Designing a minibinder for a bacterial nuclear transport factor 2 family protein

The target is a bacterial nuclear transport factor 2 family protein.

Target sequence: MTEGKEETIKRYFSAWIHKGSDALNDLFEGDIFYSECYGPEYHGLSQVKRWFSEWNERGTVIQWDIKRMIHENEDYVVEWFFKCLYDGNLEAFDGVSWITFGLHGKIIEVKEFQSKSEHHHPYDVHTID

Starting binder: SERRREVALILRRALRRNFAAYERGQVDNTPSEILAAAQEYAANTEQPVLGEIVGELRRRVESGEALSFEEIDAALAPAIQ

All structures and binding effects here are predictions from modelled interfaces, not measurements.

1. What does N44D do in the binder's second helix? It is predicted to weaken binding greatly. N44 hydrogen-bonds to the backbone of target I62, whereas the mutant has no reliable bound structure. Aspartate is similar in shape but charged and unable to donate a hydrogen bond, which may explain the loss. The starting design remains the incumbent, the best so far.

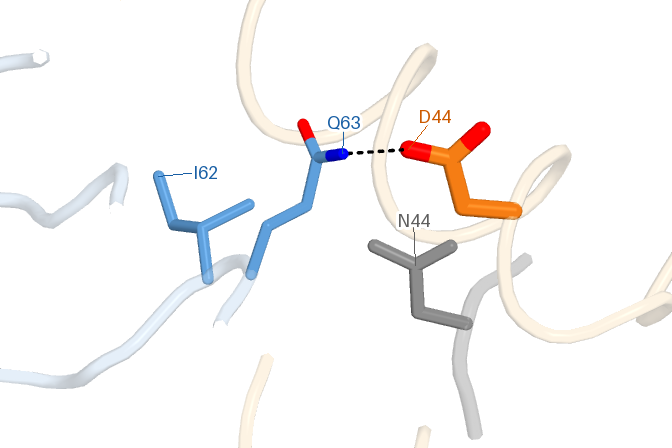
N44D beside target I62 and Q63, with the old side chain in gray, the new one in orange and target residues in blue. Throughout, dashed lines are the polar contacts of just the one model drawn; only those that persist from model to model count as bonds in the text.

2. How does E40M fare, one turn back along that helix? It ranks far worse and is dropped. E40 rests against target I62 and forms a salt bridge with target K83. The mutant cannot be placed with confidence, perhaps because neutral methionine has no charge to offer the lysine.

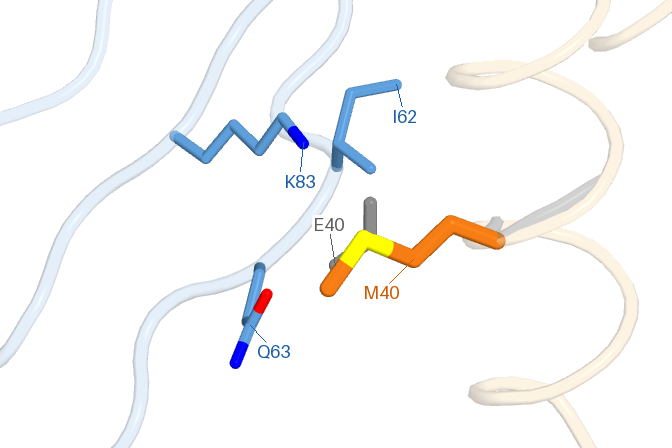
E40M overlaid on the earlier pose, near target I62, Q63 and K83.

3. What about N18L in the first helix? Predicted binding is about unchanged, so the incumbent stays. N18 touches target L85 and G88 and hydrogen-bonds to the G88 backbone. Leucine loses that bond but touches both residues and target N89, while binder N29 switches its backbone partner from G88 to target L90. The bond from N18 seems dispensable.

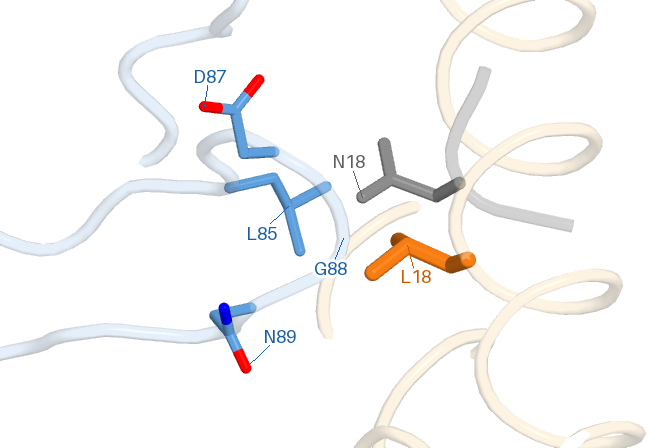
N18L with target L85, D87, G88 and N89.

4. How does the second helix respond to Y41R? The calculation strongly disfavors it, and tyrosine stays. Y41 lies against target I17, T60 and I62 and hydrogen-bonds to the I17 backbone. Arginine yields no convincing complex, probably because a flexible, charged chain is a poor substitute for a ring among these largely nonpolar neighbors.

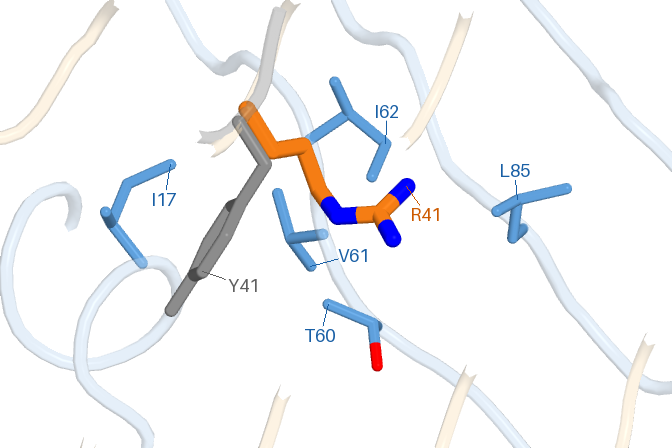
Y41R overlaid on the earlier pose, among target I17, T60, V61, I62 and L85.

5. What happens with T45L, also in the second helix? This mutant is predicted to bind far more weakly and is set aside. T45 contacts target H18, but with leucine the binder's placement becomes uncertain. The larger, purely nonpolar side chain may not fit, though the contacts do not settle the cause.

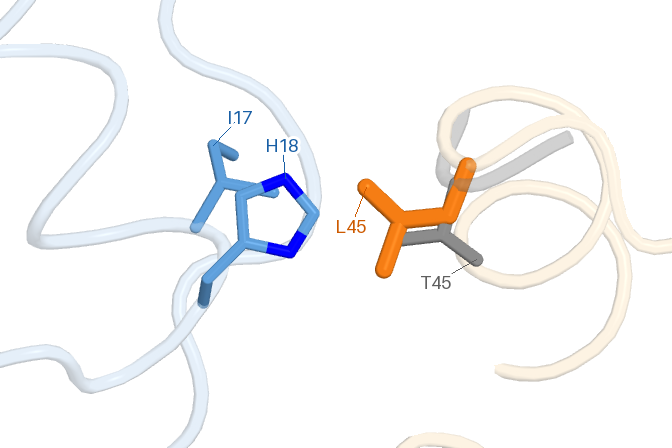
T45L overlaid on the earlier pose, beside target I17 and H18.

6. Does N44Q change the picture? It ranks far worse, and N44 stays. No dependable pose emerges to preserve the hydrogen bond to target I62. Glutamine carries the same amide one carbon farther out, suggesting that reach matters here as well as chemistry.

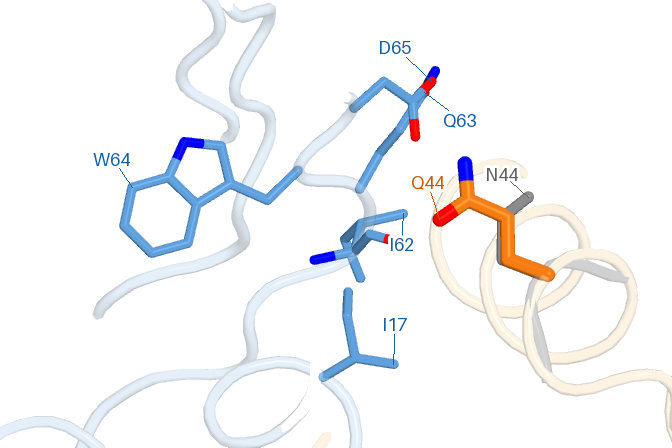
N44Q overlaid on the earlier pose, with target I17, I62, Q63, W64 and D65.

7. What follows from A37K in the second helix? It is predicted to diminish binding and is not kept. A37 nestles against target I62 and L85, whereas the mutant adopts a different pose with lysine against target H104. The original hydrophobic spot probably cannot accommodate a long, charged side chain.

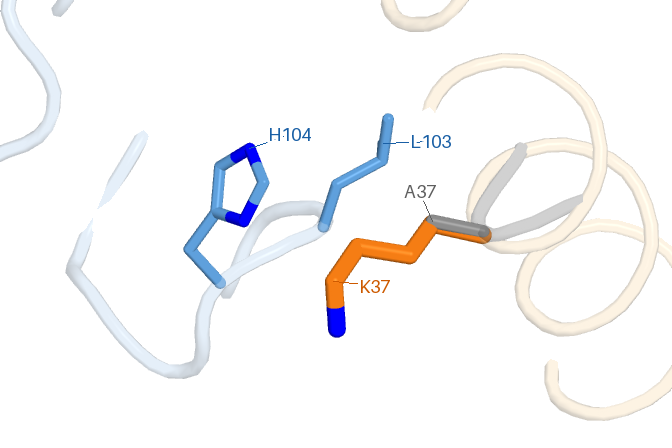
A37K near target L103 and H104, with the old binder overlaid on the new pose.

8. How does E40Y compare with the incumbent? It is strongly disfavored by the calculation, so glutamate stays. The contacts with target I62 and K83 give way to an uncertain pose. Tyrosine, like methionine, offers packing surface but no negative charge, again pointing to the salt bridge.

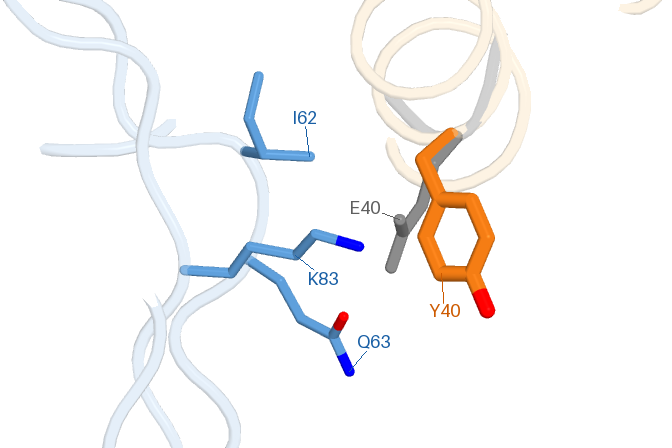
E40Y overlaid on the earlier pose, near target I62, Q63 and K83.

9. What is the effect of N18D? The mutant is predicted to bind more weakly and is discarded. Binder residue 18 leaves target L85 and G88 and, in a different pose, hydrogen-bonds to target H104. A negative charge may be unwelcome beside the leucine and the loop backbone of the original site.

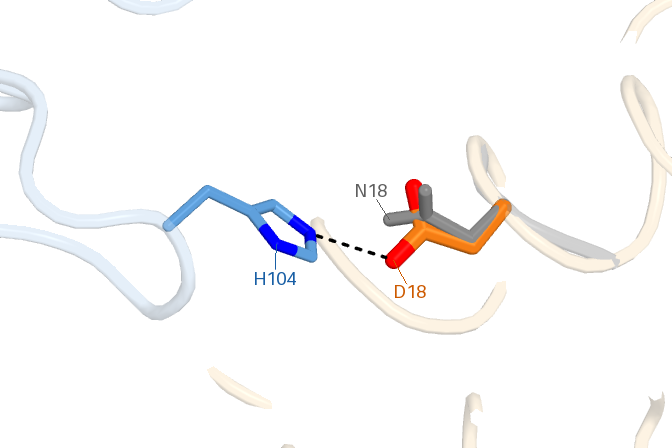
N18D beside target H104, with the old binder overlaid on the new pose.

10. Where does N44I land? It ranks worse, leaving the incumbent in place. Isoleucine trades the hydrogen bond to target I62 for contact with target I17. That nonpolar packing may partly compensate, since the predicted loss is smaller than with aspartate or glutamine.

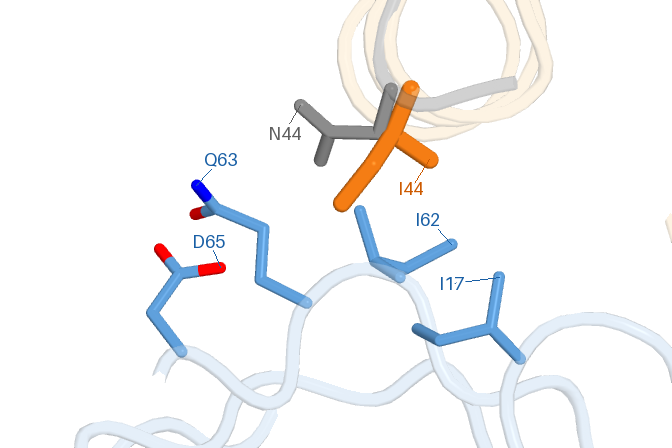
N44I with target I17, I62, Q63 and D65.

11. And what of N44S? It is predicted to diminish binding sharply and is dropped. The mutant has no trustworthy bound arrangement. Serine can form hydrogen bonds, but it may be too short to reach the backbone of target I62 as asparagine does.

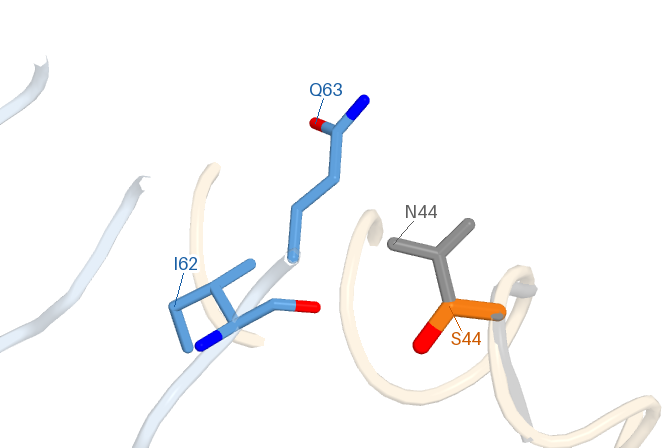
N44S overlaid on the earlier pose, beside target I62 and Q63.

12. What does R13E do in the first helix? It is predicted to strengthen binding, and the mutant becomes the incumbent. R13 leans on target E57, while glutamate has no stable target contact. Binder R17 also loses its salt bridge with target D87 in this model. These contacts do not explain the gain.

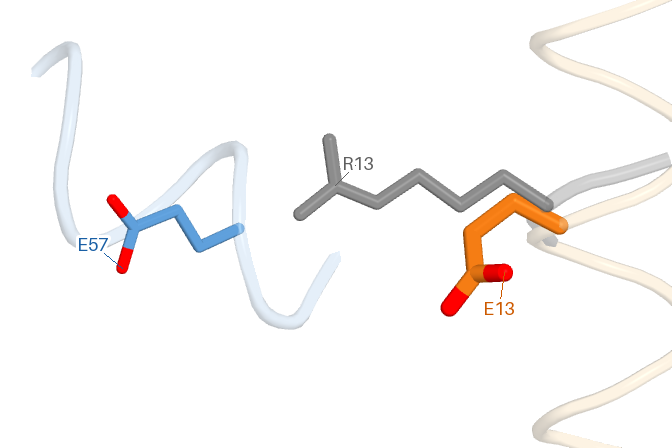
R13E beside target E57.

13. How does A21H fare, farther along the first helix? It ranks about the same and is not carried forward. Alanine only grazes target G88, while histidine lies against both D87 and G88. Extra contact with this target loop appears to add little.

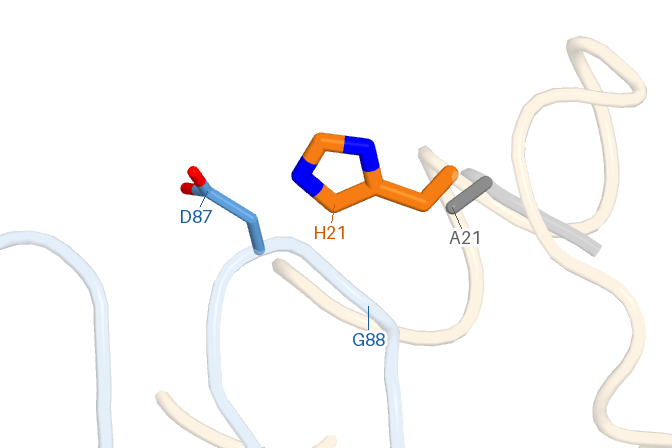
A21H with target D87 and G88.

14. What comes of A14L in the same helix? The mutant is predicted to bind more tightly and takes over as the incumbent. Alanine scarcely reaches target T60, but leucine packs against T60 and L85, plausibly filling a gap with hydrophobic surface. Meanwhile, binder N18 loses its packing against target G88.

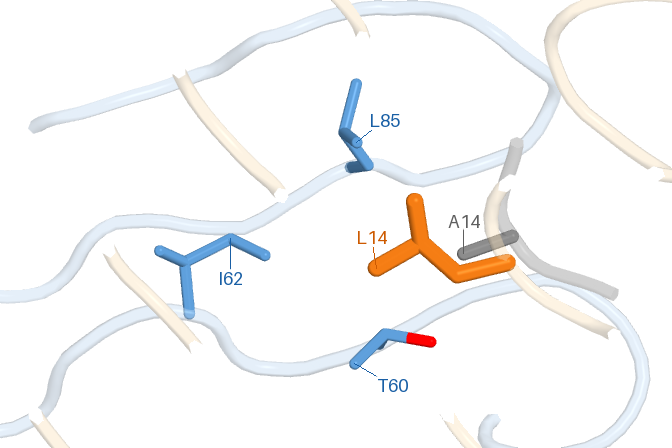
A14L with target T60, I62 and L85.

15. How does N18S play out on this background? It is favored by the calculation and joins R13E and A14L in the incumbent. Asparagine rests on target L85, whereas serine only brushes L85 and G88. Elsewhere, binder R17 gains contact with target D87, binder V27 meets target N89, and binder N29 adds a hydrogen bond to the backbone of target L90. The smaller side chain may let its neighbors settle against the target loop.

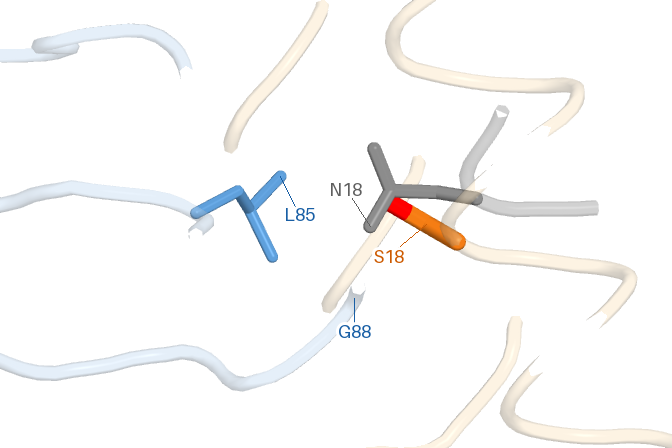
N18S beside target L85 and G88.

16. What does N29L do in the loop between the binder's first two helices? It is predicted to weaken binding, so N29 stays. Leucine still touches target L90, but its side chain cannot make asparagine's hydrogen bonds to the G88 and L90 backbone, a likely cause of the loss. Binder R3 and I10 gain contact with target H18, while binder A37 loses target I62. Binder R17 stops packing against target D87 and sits near the like charge of target K19.

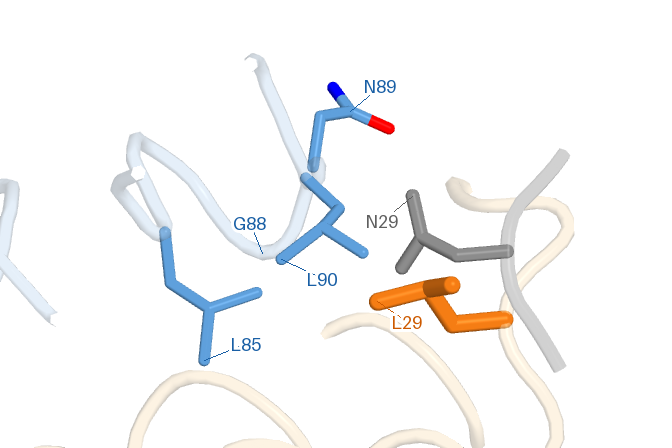
N29L with target L85, G88, N89 and L90.

The best design overall carries R13E, A14L and N18S. It ranks far better than the start, and its interface is predicted with confidence.

Final binder: SERRREVALILRELLRRSFAAYERGQVDNTPSEILAAAQEYAANTEQPVLGEIVGELRRRVESGEALSFEEIDAALAPAIQ

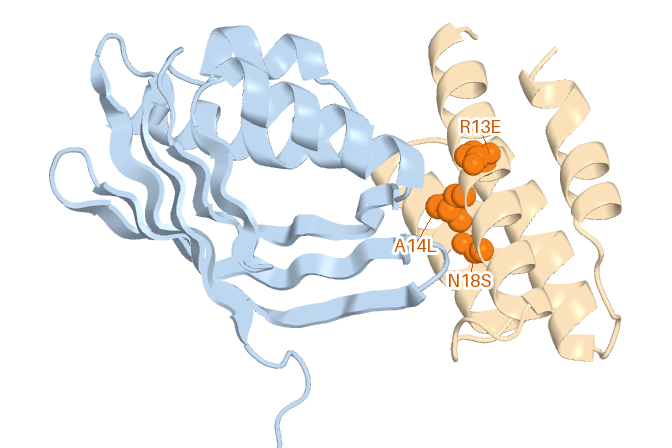
The final complex, with the target in pale blue, the binder in pale orange and the R13E, A14L and N18S side chains as orange spheres.

What does this target want from a binder? The predictions favor hydrophobic packing around target I17, T60, I62 and L85, bordered by hydrogen bonds to the target's backbone. In the binder's second helix, that means a small A37, an acidic E40 facing target K83, the ring and hydroxyl of Y41, and the short amide of N44. In the binder's loop, V27 and N29 hold the target stretch from G88 to L90 through packing and hydrogen bonds.

In the first helix, the calculation favors a hydrophobic L14, a small, neutral S18 alongside it, and glutamate over arginine at 13, for reasons that remain unclear. In the final model, binder I10 rests on target K19, and binder R17 hydrogen-bonds to the backbone of target E57, lies against target R58 and forms a salt bridge with target D87.

The predictions argue against adding charge with aspartate at binder positions 18 or 44, lysine at 37 or arginine at 41. They also disfavor removing the charge at 40, placing leucine at 45, and giving up the asparagines at 29 and 44.